A nanobody at the surface of a Microbacterium DUF1905 protein

A tryptophan on a loop of the target, a DUF1905 domain-containing protein from Microbacterium, lies where two loops of the starting nanobody meet. The site around it combines aromatic side chains, small hydroxyl-bearing residues, and several lysines and arginines. All structures here are computed, and every effect comes from comparing predicted interfaces, with nothing measured experimentally.

Target sequence: MQVEFAADIWRWEARAELWCFVAVPDEISEALHELPGPRAGFGSVPVEVRLAASVWRTSIFPETARGRFVLPLKKAVRQRYGLGVGDRVTVSIETVGI

Starting nanobody: EVQLQASGGGLVQAGGSLRLSCAASGRTSDIAAMAWFRQAPGKEREFVTAISLSDGSASYTDSVKGRFTISRDNAKNTVYLEMNSLKPEDTAVYYCATAEYWLGPGMTNIYFYDYWGQGTQVTVSS

Co-folded model of the target and the binder:
Amino acid sequence: MQVEFAADIWRWEARAELWCFVAVPDEISEALHELPGPRAGFGSVPVEVRLAASVWRTSIFPETARGRFVLPLKKAVRQRYGLGVGDRVTVSIETVGI
Amino acid sequence: EVQLQASGGGLVQAGGSLRLSCAASGRTSDIAAMAWFRQAPGKEREFVTAISLSDGSASYTDSVKGRFTISRDNAKNTVYLEMNSLKPEDTAVYYCATAEYWLGPGMTNIYFYDYWGQGTQVTVSS
């Protein structure tokens, strides 16, 4: 499964540390929940992510059991492109091993 | 960028002990969790243990519970793995890794972790 979407960067508000994510759109999140096979911890799905010239692998995981997935946006990528909370990015994700 | 240096591996007889270290350098203020994985020849890299750097909560794979202990020294940006009662099946290259967030003990997939050390060999002879 490979998809592209635009989303705004947000932070995990309950922590002093800056943990940044983008939300996977609801329609794509619904499709991810329907993928066959057992899930990794926290219902996570391994993905390859593309943002601009950067490609890396990470896990996306649902905010709630059947809710939207969130994609962590690591600091090295944010700093490379000058991205922060509130910025809108376009990302491509491809599931790994499915 | 974060650099990780794993050390402390070696050759030990079954029943023996080793202590591994993983020192982080670079942008260490962004590290929320550190973990140890291991890879035996011909096998996939598998989760061993992880620790939160904020509250020290830790998780362990079942095969090492009671024998291995992870600990942290936030002042040195270092985690340790105390390995006791070592068995031949513990033989592997041990890799440390970091993540920028901590969801809890279920962070056992390699794709939760962004930065990886070069590994240190642990060999347990019978």

The tryptophan is the target's Trp19. Residues are numbered sequentially along each chain, without an antibody numbering scheme. All mutations are in the binder, and in its third complementarity-determining region (CDR3) unless stated otherwise. Each mutant is built on and compared with the baseline, the best design up to that point.

The first mutant has leucine in place of Tyr101, whose ring rests against the target's Trp19, Phe61 and Pro72. The mutation is predicted to weaken binding greatly, and no reliable complex emerges. In this starting arrangement, leucine may be too small to span the same hydrophobic surface.

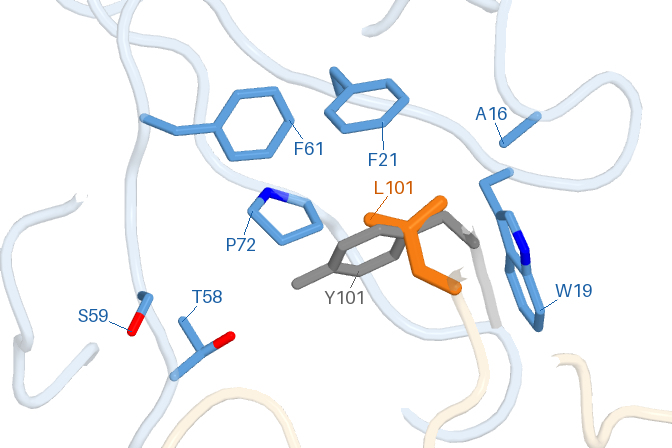
Leucine (orange) in place of Tyr101 (gray), with target residues including Trp19, Phe61 and Pro72 in blue. Dashes in these pictures mark polar contacts in a single prediction; the discussion ignores those that don't recur across predictions.

The next pairs leucine in place of Pro105, which grazes the target's Phe42, with lysine in place of Tyr111. That tyrosine lies along the target's Pro46, Arg57 and Thr58, with backbone hydrogen bonds to Thr58 and Ser59. The pair is predicted to be severely damaging. The binder's position becomes uncertain, and although a positive charge near Arg57 is a plausible cause, neither mutation is isolated.

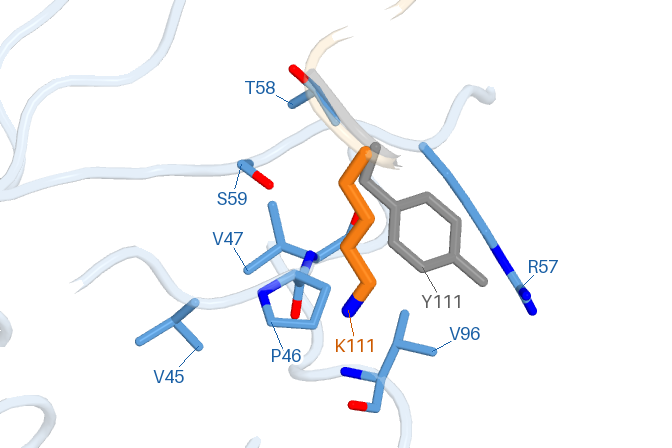
Lysine in place of Tyr111, laid onto the earlier pose beside the target's Pro46, Arg57 and Thr58.

Asparagine in place of Asp114 alters a residue that sits against the target's Lys74. This mutant is predicted to bind far worse and has no dependable pose. Because the two side chains are nearly the same shape, the loss of negative charge beside the lysine is the likely explanation.

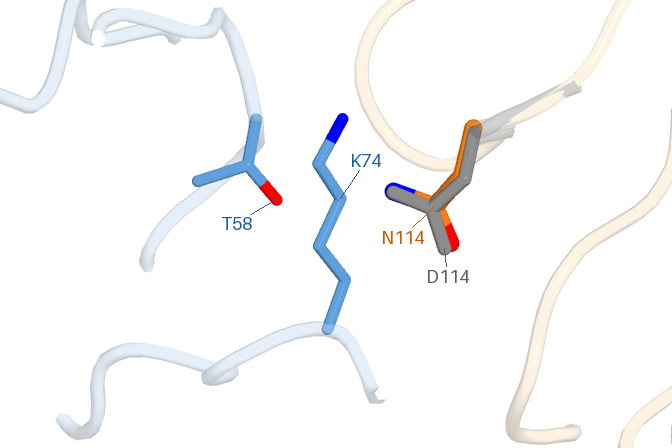
Asparagine in place of Asp114, with the target's Thr58 and Lys74.

Another mutant combines phenylalanine in place of Asn109, glycine in place of Asp114 and isoleucine in place of Tyr115. The original residues respectively contact the target's Ala40, lean on Lys74 and brush Ala76. Binding is predicted to be greatly impaired, with no convincing placement on the target. Removing the charge at 114 could suffice, though the other mutations may contribute.

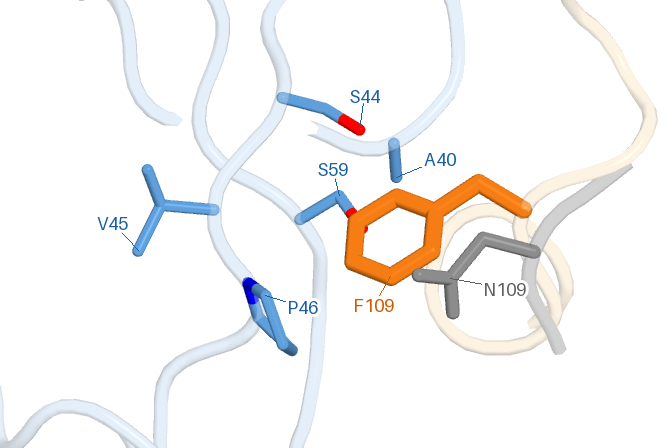
Phenylalanine in place of Asn109, laid onto the earlier pose near the target's Ala40, Ser44 and Ser59.

Glutamate in place of Asp30 and lysine in place of Ala32, both in CDR1, come together with glutamate in place of Phe112. Asp30 forms a salt bridge with the target's Lys75, Ala32 touches Trp19, and Phe112 covers Ser44 and Ser59. The combination is predicted to weaken binding sharply, and its pose is unresolved. A long, charged lysine may fit poorly against Trp19, but the three effects cannot be separated.

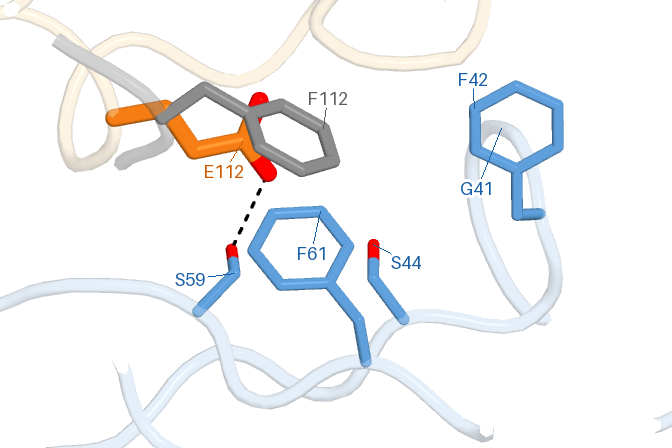
Glutamate in place of Phe112, with the target's Ser44, Ser59 and Phe61.

Isoleucine in place of Tyr101, with leucine in place of Phe112, changes the rings that meet the target's Trp19, Phe61 and Pro72 and its Ser44 and Ser59. A far worse binder is predicted, again without a trustworthy complex. Shrinking both side chains may leave gaps in the starting interface.

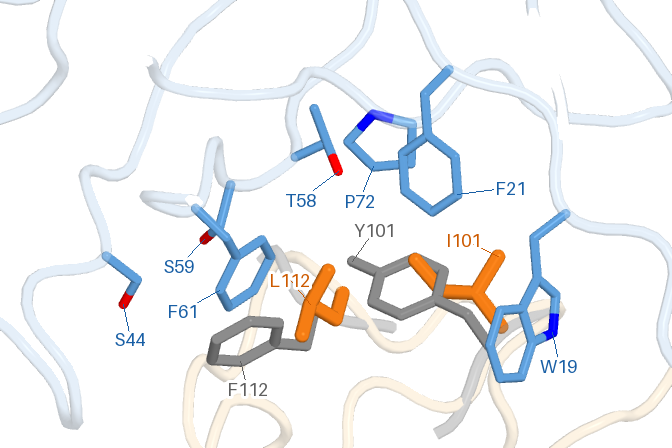
Isoleucine in place of Tyr101 and leucine in place of Phe112, with the target's Trp19, Ser44, Ser59, Phe61 and Pro72.

Threonine in place of Tyr111 changes only the residue lying over the target's Pro46, Arg57 and Thr58. It is predicted to be highly damaging, leaving the binder without a settled position. Threonine retains a hydroxyl and could make the same backbone bonds, so the ring's reach and flat surface probably matter.

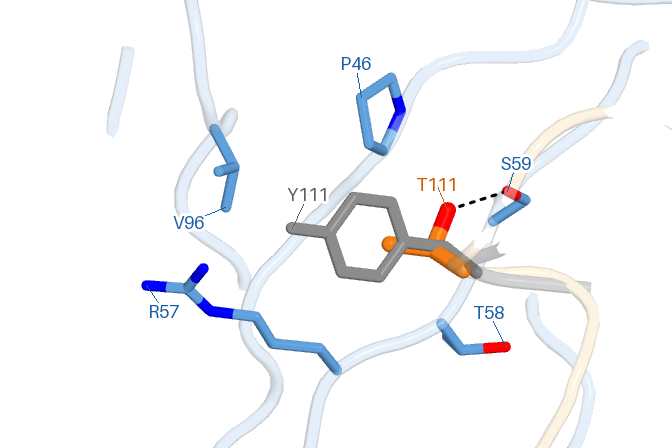
Threonine in place of Tyr111, with the target's Pro46, Arg57, Thr58 and Ser59.

The following mutant carries aspartate in place of Ser54 in CDR2, methionine in place of Leu103 and aspartate in place of Phe112. Ser54 only skims the target's Arg15 and Glu17, Leu103 rests on Phe42 and Phe61, and Phe112 covers Ser44 and Ser59. Together the mutations are predicted to strengthen binding, and this mutant becomes the baseline. Asp54 forms a salt bridge with Arg15, Met103 lies against Phe21 and Phe61, and Asp112 hydrogen-bonds to the side chain and backbone of Ser59. Each seems chemically suited to its neighbours, although none can be credited alone.

The pose also shifts. The binder's Tyr101 gains a hydrogen bond to the target's Thr58, Pro105 settles on Phe42, and the Gly106 backbone bonds to Ser44. Contacts from the binder's Arg27 to Gln79, Met107 to Phe42 and Asn109 to Ala40 disappear.

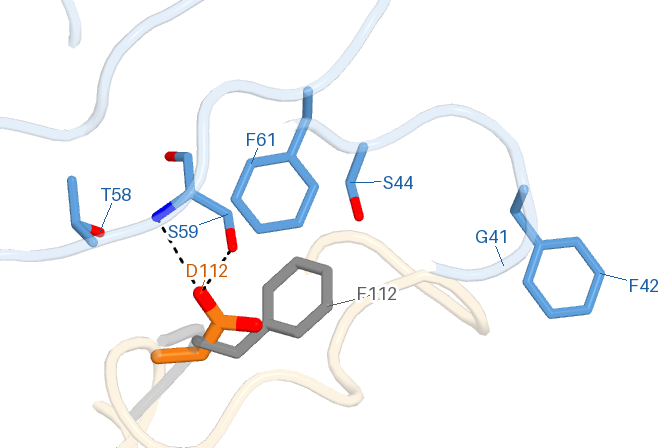
Aspartate in place of Phe112, with the target's Ser44, Thr58, Ser59 and Phe61.

On this baseline, valine in place of Asn109 accompanies arginine in place of Tyr111 and serine in place of Asp114. Asn109 now hydrogen-bonds to the target's Ser59, Tyr111 lies on Arg57 and Thr58 and bonds to Arg57 and Lys74, and Asp114 forms a salt bridge with Lys74. The set is predicted to impair binding severely, and no credible pose results. Removing an acid and adding a base probably suits this positive surface poorly.

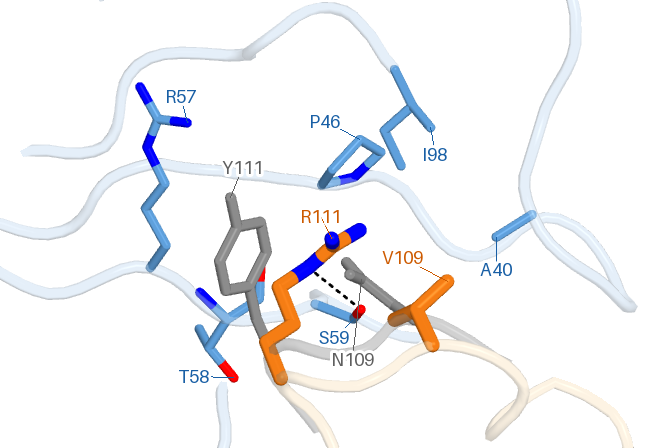
Arginine in place of Tyr111 and valine in place of Asn109, with the target's Arg57, Thr58 and Ser59.

Lysine in place of Glu100 reverses the charge of a residue that lies against the target's Lys74 and Lys75, bonds to Trp19 and the Lys75 backbone, and forms a salt bridge with Arg78. The mutant is predicted to bind much worse and cannot be placed reliably. Repulsion from these basic neighbours is the probable reason.

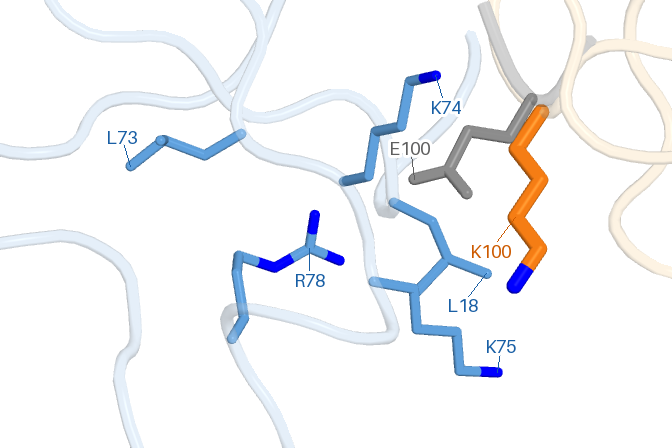
Lysine in place of Glu100, laid onto the earlier pose beside the target's Lys74, Lys75 and Arg78.

Arginine in place of Pro105 is next combined with valine in place of Thr108. The proline rests on the target's Phe42, while the threonine only brushes Ala40 and Gly41. The pair is predicted to be advantageous, and both mutations join the baseline. Arg105 keeps contact with Phe42, and Val108 now reaches it too. Exchanging threonine's hydroxyl for a methyl plausibly suits the aromatic ring, but the gain could come from either position.

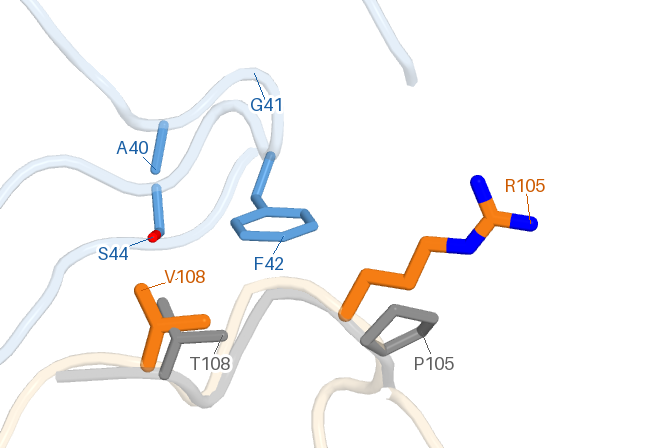
Arginine in place of Pro105 and valine in place of Thr108, with the target's Ala40, Gly41 and Phe42.

Phenylalanine in place of Asp114 puts a ring where the salt bridge with the target's Lys74 forms. It is predicted to weaken binding. Phe114 still lies against the lysine, but the binder's Glu100 and Tyr101 lose their packing there and Val108 leaves Phe42, while Asp30 gains packing on Lys75. Nonpolar contact apparently compensates only partly for the missing charge.

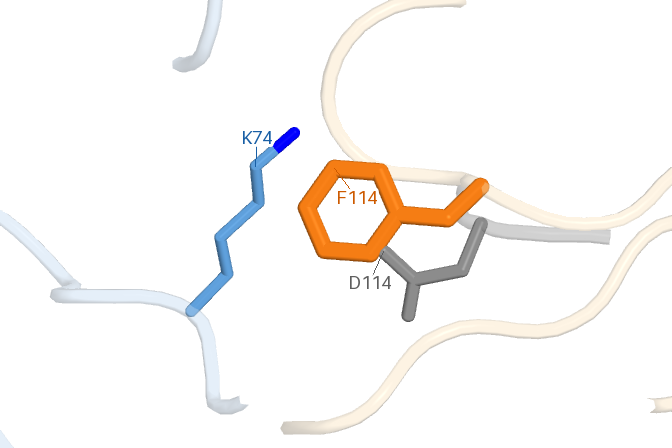
Phenylalanine in place of Asp114, with the target's Lys74.

Serine in place of Gly106 and serine in place of Asn109 alter residues that hydrogen-bond to the target's Ser44 and Ser59, respectively. The pair is predicted to be tolerated, with essentially no change, and is not carried forward. Ser106 meets Gly41 and Phe61, while Ser109 only grazes Ser59. The binder's Val108 moves from Phe42 to Gly41, and Asp112 loses its bond to the Ser59 backbone. The new packing may offset the lost hydrogen bonds.

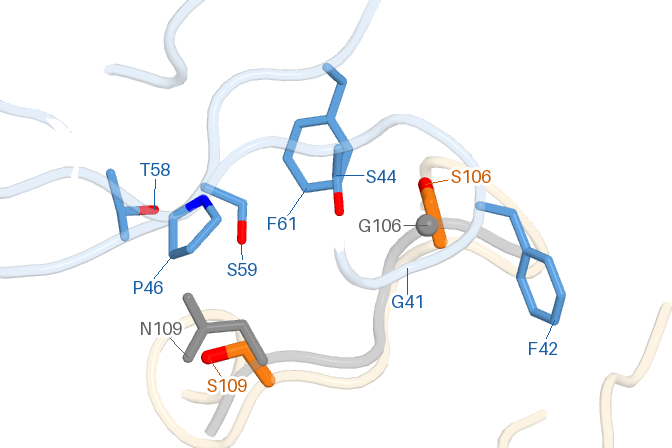
Serines in place of Gly106 and Asn109, with the target's Gly41, Ser44, Ser59 and Phe61.

Aspartate in place of Glu100 comes with phenylalanine in place of Arg105. The glutamate contacts the target's Trp19, Lys74 and Lys75, and the arginine lies on Phe42. This mutant is predicted to bind far worse. Phe105 still meets Phe42, but Asp100 keeps only its backbone bond to Trp19, and the binder's Tyr101 and Val108 lose contact with Lys74 and Phe42, respectively. Aspartate may be too short despite its charge, though an effect of Phe105 cannot be excluded.

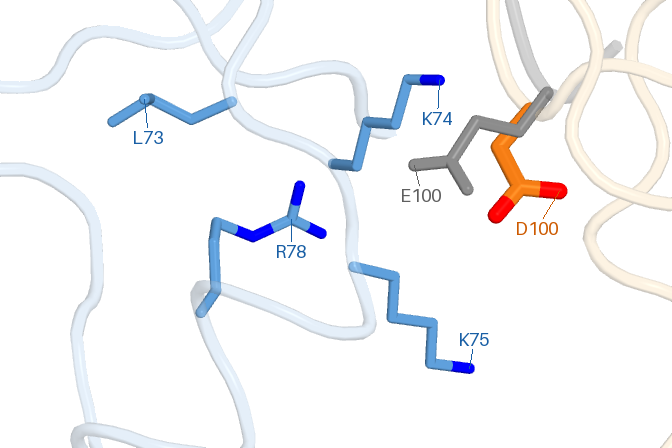
Aspartate in place of Glu100, with the target's Lys74, Lys75 and Arg78.

Leucine in place of Tyr101 returns on the current baseline, where the tyrosine touches the target's Trp19, Phe61, Pro72 and Lys74 and hydrogen-bonds to Thr58. Here it is predicted to improve binding, and it enters the baseline. Leu101 gives up Phe61 and Thr58 but reaches Phe21, while the backbone bond to Lys74 passes from the binder's Tyr111 to Asp112. Since the same mutation is predicted to be very damaging in the starting design, the intervening mutations and shifted pose presumably create a space that suits leucine.

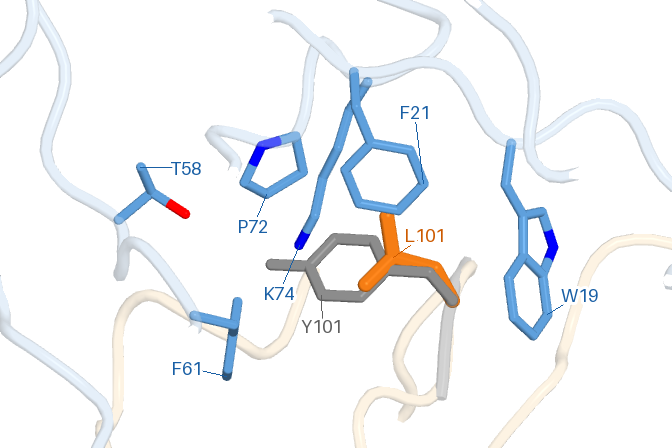
Leucine in place of Tyr101, with the target's Trp19, Phe21, Pro72 and Lys74.

Glutamine in place of Leu101 is paired with threonine in place of Asp114. The leucine sits among the target's Trp19, Phe21, Pro72 and Lys74, and the aspartate forms a salt bridge with Lys74. Binding is predicted to weaken greatly. Gln101 retains only Trp19, and Thr114 scarcely reaches the lysine. The binder's Met103, Val108 and Asp112 also lose contacts with Trp12, Phe42 and Lys74, respectively. A polar amide in a hydrophobic pocket and the lost charge may both contribute.

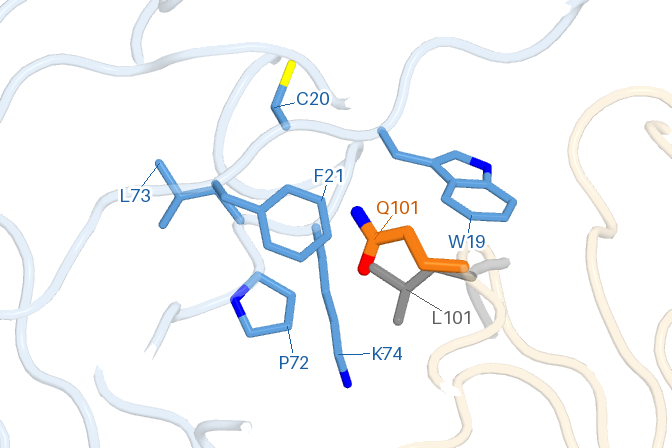
Glutamine in place of Leu101, with the target's Trp19, Phe21, Pro72 and Lys74.

Asparagine in place of Asp114 is also revisited, singly, at the salt bridge with the target's Lys74. It is predicted to impair binding severely. Asn114 makes no stable contact with the target, and the binder's Leu101 and Asp112 both lose their contacts with Lys74. The charge may therefore hold the lysine where other binder residues can engage it.

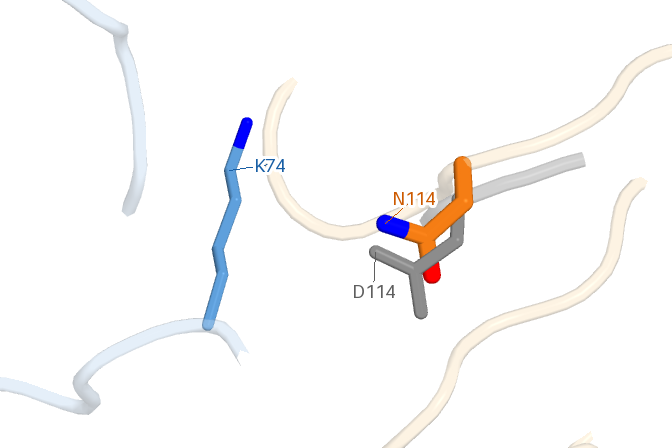
Asparagine in place of Asp114, with the target's Lys74.

The best design overall carries Asp54, Leu101, Met103, Arg105, Val108 and Asp112. Its modelled interface is confident, and it is predicted to bind far better than the starting nanobody.

Final nanobody: EVQLQASGGGLVQAGGSLRLSCAASGRTSDIAAMAWFRQAPGKEREFVTAISLDDGSASYTDSVKGRFTISRDNAKNTVYLEMNSLKPEDTAVYYCATAELWMGRGMVNIYDYDYWGQGTQVTVSS

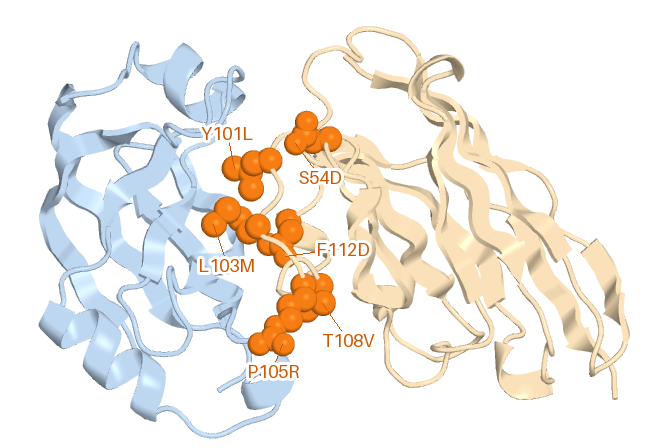
The whole final complex, with the target pale blue, the binder pale orange and the side chains that differ from the start as orange spheres.

The predictions favor a binder that meets this target's basic residues with acids and its aromatic residues with nonpolar side chains. The firmest preference is for Asp114 against the target's Lys74, since every mutant lacking it is predicted to bind worse. Glutamate is favored at 100, beside Lys74 and Lys75, and tyrosine at 111, against Arg57. With less direct support, the binder's Asp30 pairs with Lys75, Asp54 with Arg15 and Asp112 with Ser59. In the final pose, leucine at 101 suits the pocket of Trp19, Phe21 and Pro72, while Met103 covers Trp12, Phe21 and Phe61, and Val108 meets Phe42. Positions 106 and 109 accept serine together.

The predictions argue against neutralizing position 114, placing a positive charge at 100 and shrinking Tyr111. From combined mutations, they also caution against a base at 111, a shorter acid at 100 and a polar residue at 101, where the preferred side chain depends on the rest of the interface.